User: The target is an HTH arsR-type domain-containing protein from Eubacteriales: MKDVLVLRDLDGIKAISHPYRLEILESFGDEPLCAKQLSEMLGEPHAKINYHIKTLLGAGILELVEEKIKSGIIEKYYLPVAKMIVIDKSILNSNNDSVVQTLNQASISLFEKISEDFYRAAENNEIKSKHVRHYNEFYLTEDEARELMDALDDKLYEILKNKNVKDRENVRPYNITFISTPDIRRERNIKK

The starting design is a 63-residue minibinder: SRSRRPPASPEEARAATERADAILRDLGTTSKHTPSELMMKLMEIGAIAEGNGVDFPQLIYPL

A model of the two together, with the target as the first chain:
Amino acid sequence: MKDVLVLRDLDGIKAISHPYRLEILESFGDEPLCAKQLSEMLGEPHAKINYHIKTLLGAGILELVEEKIKSGIIEKYYLPVAKMIVIDKSILNSNNDSVVQTLNQASISLFEKISEDFYRAAENNEIKSKHVRHYNEFYLTEDEARELMDALDDKLYEILKNKNVKDRENVRPYNITFISTPDIRRERNIKK
Amino acid sequence: SRSRRPPASPEEARAATERADAILRDLGTTSKHTPSELMMKLMEIGAIAEGNGVDFPQLIYPL
């Protein structure tokens, strides 16, 4: 597997803009899997799995790496092309409605994956109430909202830059997410 | 703080974009990094863009 696959076109971005396809991709480790194995792991029909595999193959996100013959049947084995996928939207036309919709769907799919990881933490009694915060009733310009996220990223980088080593004592992996969006419901009430 | 820098000149912004692109391009050809190393490199790209007032947003999907 390559280190990173960078997606710079809409077709590639659309291929991962589906939470179920992200779940399929996450099911791989560093070992190839066939559709039967994925169907069993995810509890979903072969036809549904094969449909999504076809989409990911066509986008160059999965690759066929091996075929095995079992009882006269060819089993196809797949592997993600990379360890990480990055969407780089810098060359996309942000005025195009199709671009905007596709990028919104990509963000939604990422949020749904983050939500699944949050549910896993809940199921294992690992949610700490002090680590779950929600704020509203703050009124920001676009520039102020950007400055807020930039300041959080700066502080996060400062804290984390020496924390990417697994073999320290008493460490465990963390998911860390910050999300800021306009409050559409409150915005509508202001306009009335 | 670094997050409050004045806007970069057009030349500085272009150089930051080229630097971030070079890192991404290299990561698209290598296979030697751990997921933790990749995450730190992608955060570095974000810091380069931010420090020079370049909007280089990325959605990252660690698999």

How does it sit?

Model: Every structure and effect described here is predicted, with no measurements behind it. The binder's first helix rests L24 and L27 against target V6 and V4, and the following loop hydrogen-bonds to target D3 and K83. Its second helix sets L38, M39 and L42 against the target strand bearing M84 and V86, while its M40, M43 and E50 face the target helix around Y157. Binder L59, Y61 and L63 pair their backbones with target I87, I85 and K83.

Each mutant is built on, and compared with, the incumbent, meaning the best design so far.

User: Is T30S with L63F likely to strengthen binding?

Model: No, the pair is predicted to be neutral. Serine keeps the binder loop's hydrogen bonds to target D3, and phenylalanine meets target L25, K83 and I85 as leucine does. Binder S31 loses a backbone hydrogen bond to target D3. The starting design remains the incumbent.

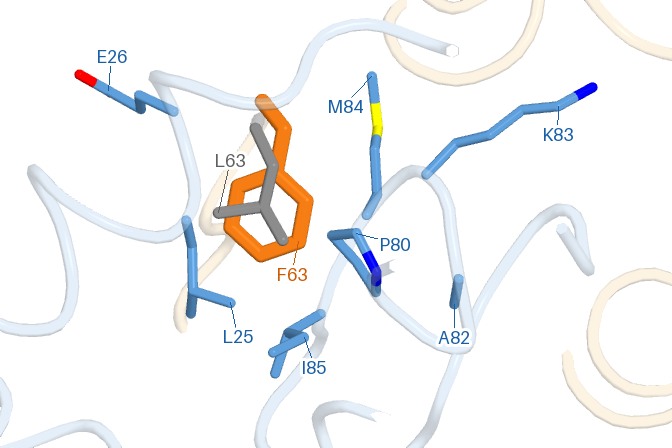
L63F near target L25, K83 and I85, with the old side chain gray, the new one orange and target residues blue. These views use one predicted model apiece and draw its polar contacts as dashes; the text follows the consensus of the predictions, so the two can differ.

User: Quick sanity check on E44Q: gain, loss, or wash?

Model: A predicted wash. Binder E44, on the second helix, only grazes target Y157, and glutamine finds no lasting contact, so this charge seems to matter little.

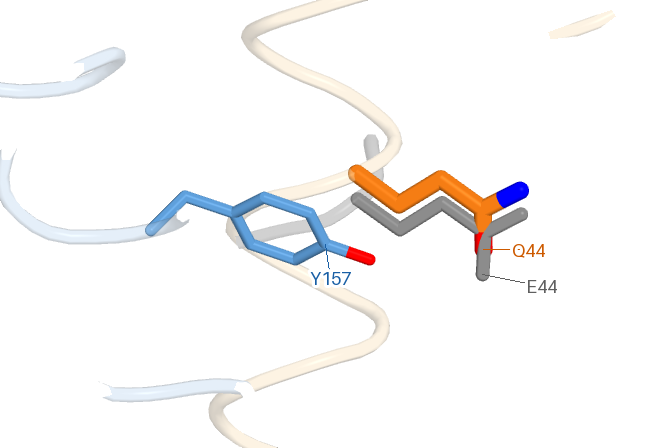
E44Q beside target Y157.

User: Does the L27F mutant enhance binding?

Model: No, it is expected to reduce binding sharply. Binder L27 lies against target V4 and shares a backbone hydrogen bond with it, whereas the mutant cannot be placed reliably. The ring may be too bulky for such a close approach.

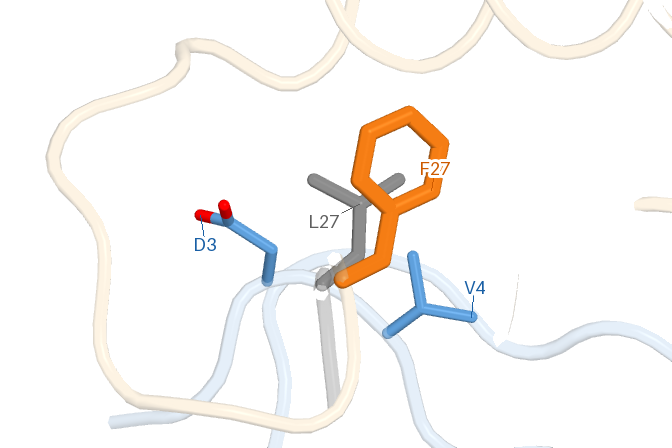
L27F beside target D3 and V4.

User: Are L42Y and E44L likely to strengthen binding?

Model: No, they are predicted to weaken it greatly. In the incumbent, L42 covers target V86 and E44 skims target Y157; the mutant has no dependable binding arrangement. Crowding by tyrosine is plausible, but neither substitution appears alone.

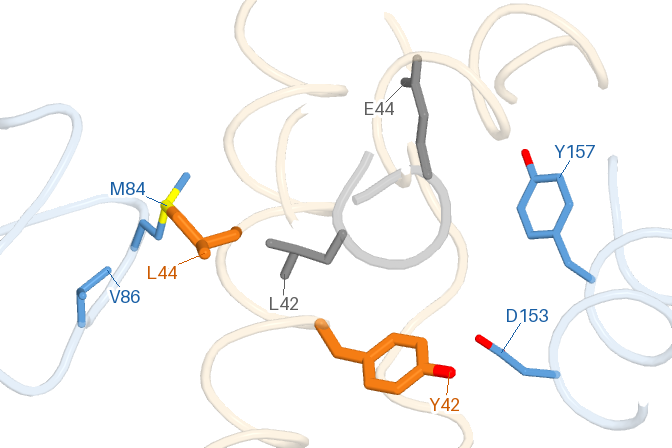
L42Y and E44L with target M84, V86, D153 and Y157.

User: And G28I: gain, loss, or wash?

Model: A wash, as modelled. Glycine in the binder's first helix hardly reaches target K2 and V4, while isoleucine leans on target V6. Among other shifts, binder D21 gains a salt bridge to target K89 and binder Y61 loses packing with target I85, for no net benefit.

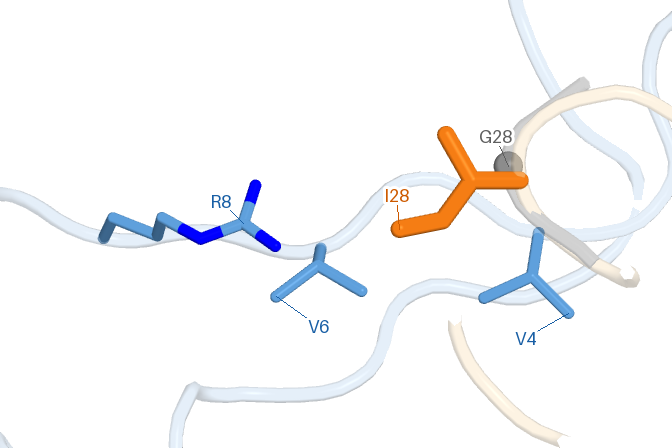
G28I near target V4, V6 and R8.

User: Does H33Y enhance binding?

Model: No, predicted binding is essentially unaltered. Tyrosine gives up histidine's side-chain hydrogen bond to target D3 but keeps the backbone bonds to target D3 and K83, which may matter more in this loop. Binder S31 also loses its bond to target K83.

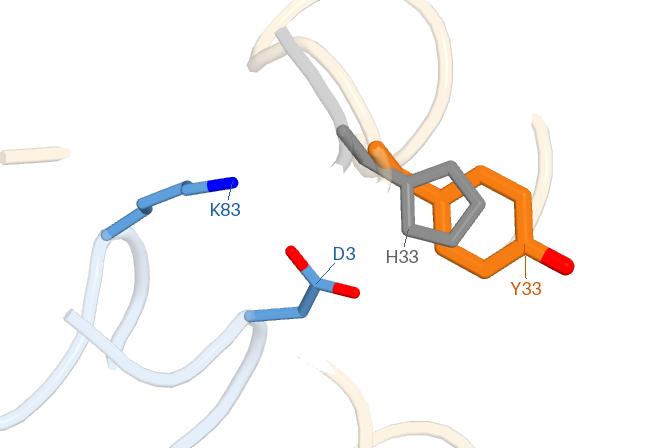
H33Y beside target D3 and K83.

User: Is E50R likely to strengthen binding?

Model: Yes, the prediction is stronger binding. Binder E50 holds a negative charge near target D150 and D154. Arginine lies along the same acidic patch and forms salt bridges with target D153 and D154, probably turning repulsion into attraction. Binder A47 also comes against target Y157. This mutant becomes the incumbent.

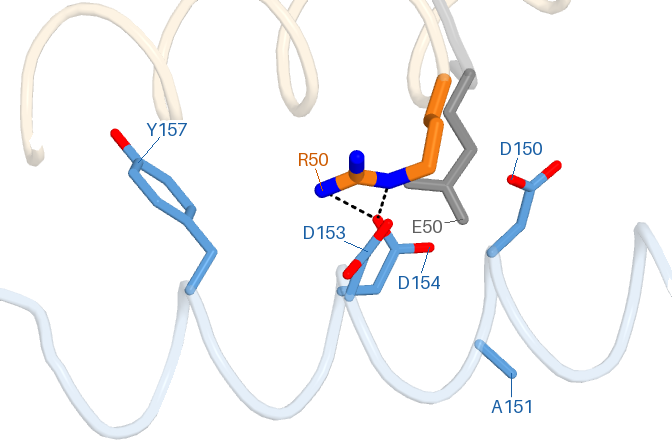
E50R with target D150, D153, D154 and Y157.

User: Quick check on L38E with P57E: gain, loss, or wash?

Model: A large predicted loss. Binder L38 nestles against target D3, K83 and M84, and binder P57, in a loop, touches target K89 and L92. With glutamates there, no trustworthy complex emerges. Burying charge is costly, especially beside an aspartate, though either substitution could be responsible.

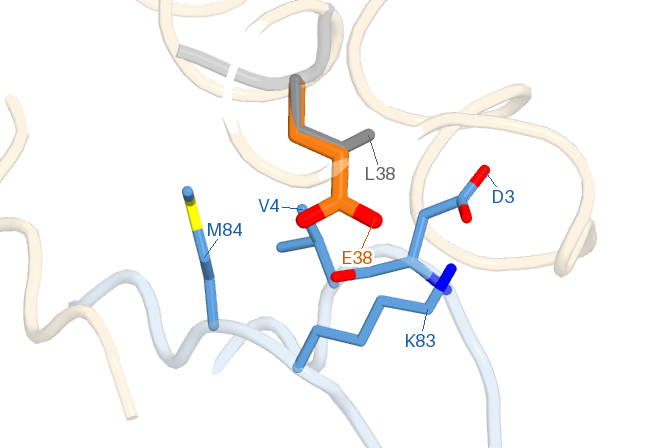
L38E among target D3, V4, K83 and M84.

User: Does the mutant with L24F and P62I enhance binding?

Model: No, it reduces computed binding. Phenylalanine keeps the first helix's contact with target V6 and adds target V86. In the binder's strand, isoleucine presses on target M84, which proline only brushes, and binder I60 now meets target V86. These added contacts do not explain the decline.

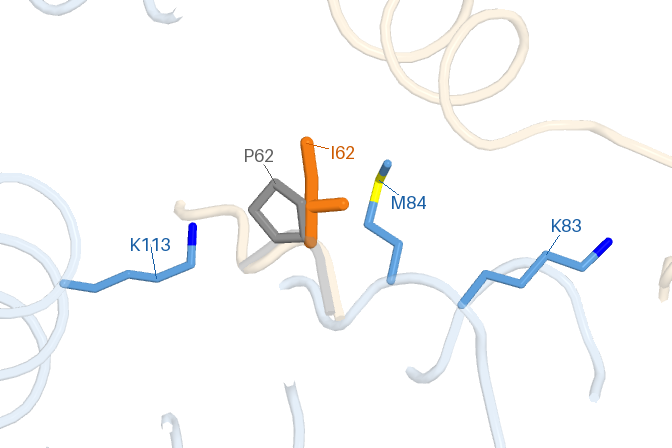
P62I near target K83, M84 and K113.

User: Is L63D likely to strengthen binding?

Model: No, it is expected to weaken it severely. The binder's terminal leucine tucks against target L25, K83 and I85, while the aspartate mutant has no convincing placement. Since phenylalanine is tolerated here alongside T30S, the site appears to need a hydrophobic side chain.

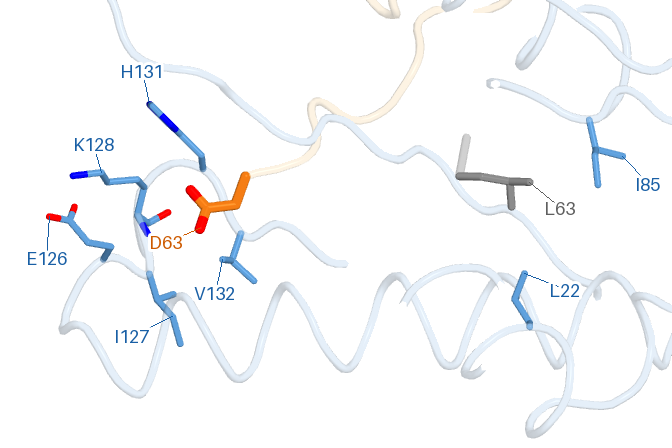
L63D, laid onto the incumbent's pose, with target L22, I85, I127 and H131.

User: G28E, then: gain, loss, or wash?

Model: A predicted gain. Where glycine offers almost nothing, glutamate lies against target V6 and forms a salt bridge with target R8. Isoleucine also reaches that valine without benefit, so the charge pairing is the likelier cause. The incumbent now carries G28E and E50R.

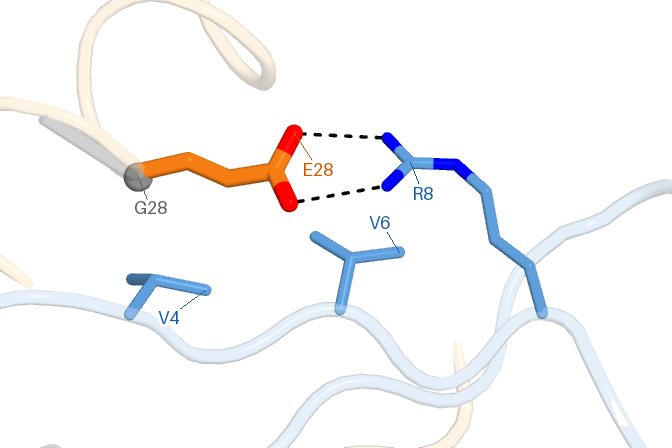
G28E near target V4, V6 and R8.

User: Does L59M enhance binding?

Model: No, modelled binding is about the same. Methionine preserves the strand's backbone pairing with target I87 and its contacts with target I87 and L92. It also reaches target A106, S107 and L110, but leucine apparently suffices and stays.

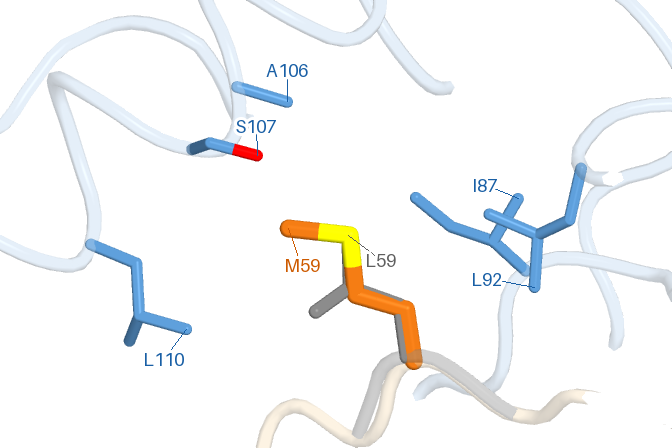
L59M among target I87, L92, A106, S107 and L110.

User: Are L38I and Q58M likely to strengthen binding?

Model: Yes, they are predicted to. Isoleucine meets target D3, K83 and M84 just as leucine does, and methionine takes over glutamine's place against target V86. Elsewhere, binder L27 and T30 gain packing with target D3, and binder L59 with target L110, while binder T30 and S31 give up hydrogen bonds to that aspartate. A less polar neighbour may suit the valine, or isoleucine may fit more snugly, but the effects cannot be separated. Both join the incumbent.

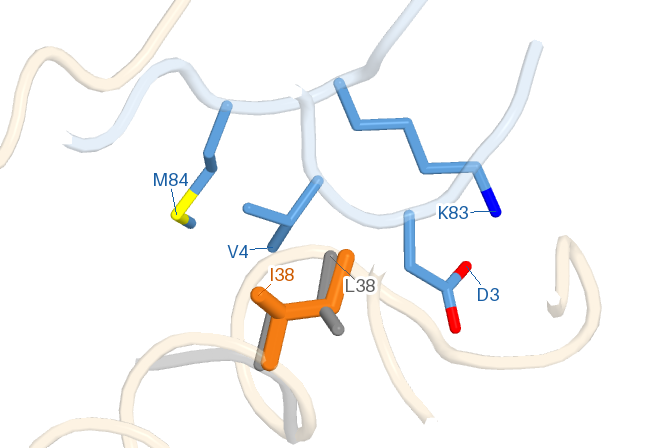
L38I among target D3, V4, K83 and M84.

User: Sanity check on S31R with I38H: gain, loss, or wash?

Model: A heavy loss, by prediction. Binder S31 has a backbone hydrogen bond to target K83, whereas arginine merely skims target M1 and K2. Histidine keeps isoleucine's neighbours, but binder K32 and H33 lose their backbone bonds to target D3. Either substitution might be unseating the loop.

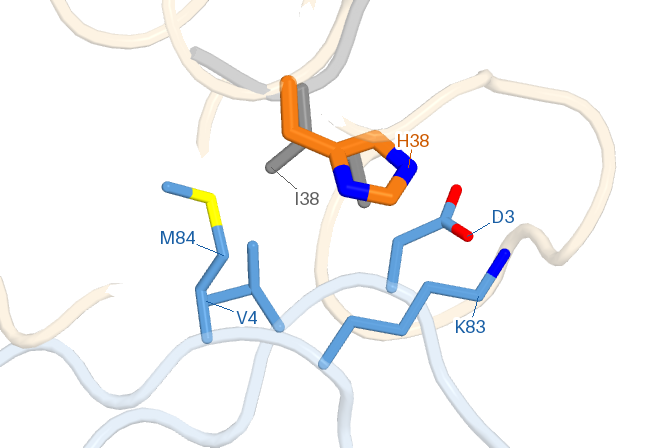
I38H among target D3, V4, K83 and M84.

User: Does L59M enhance binding on the present incumbent?

Model: No, predicted binding is again little changed. Methionine retains the contacts with target I87 and L92 and trades target L110 for S107, while binder T30 regains a hydrogen bond to target D3. Leucine stays.

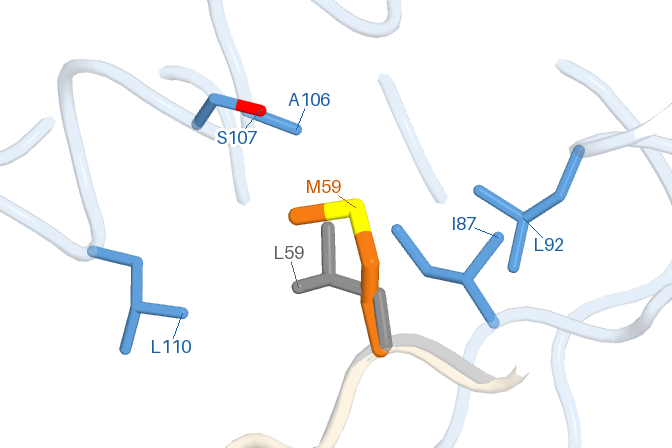
L59M with target I87, L92, S107 and L110.

User: Which design is best overall?

Model: The one carrying G28E, L38I, E50R and Q58M: SRSRRPPASPEEARAATERADAILRDLETTSKHTPSEIMMKLMEIGAIARGNGVDFPMLIYPL

It is predicted to bind far better than the start, and its interface is modelled with confidence.

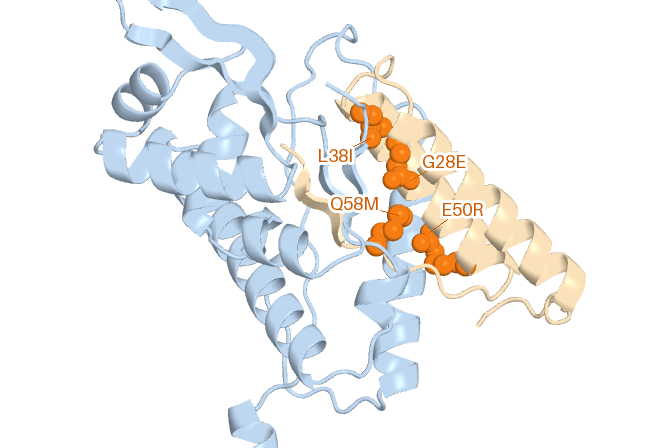
The whole final complex, with the target pale blue, the binder pale orange and the side chains that differ from the start as orange spheres.

User: What does this target want from a binder?

Model: The predictions favor backbone pairing along target K83, I85 and I87, backed by hydrophobic binder side chains: leucine or methionine at 59, leucine or phenylalanine at 63, and Y61, which sits against target I16, L22 and L110 but is never varied. They also favor keeping the binder's loop from T30 to H33 bonded through its backbone to target D3 and K83.

Over target V4, M84 and V86, the preferred binder residues are nonpolar and nonaromatic: L27, L42, and I38 together with M58. Around them, complementary charges help, with binder E28 facing target R8 and binder R50 facing target D153 and D154.

On the binder, the predictions argue against phenylalanine at 27, aspartate at 63 and glutamate at 50. Tyrosine at 42 and glutamate or histidine at 38 are suspect too, though each fares badly only in company with another substitution. Extra hydrophobic contact alone is no assurance of better predicted binding.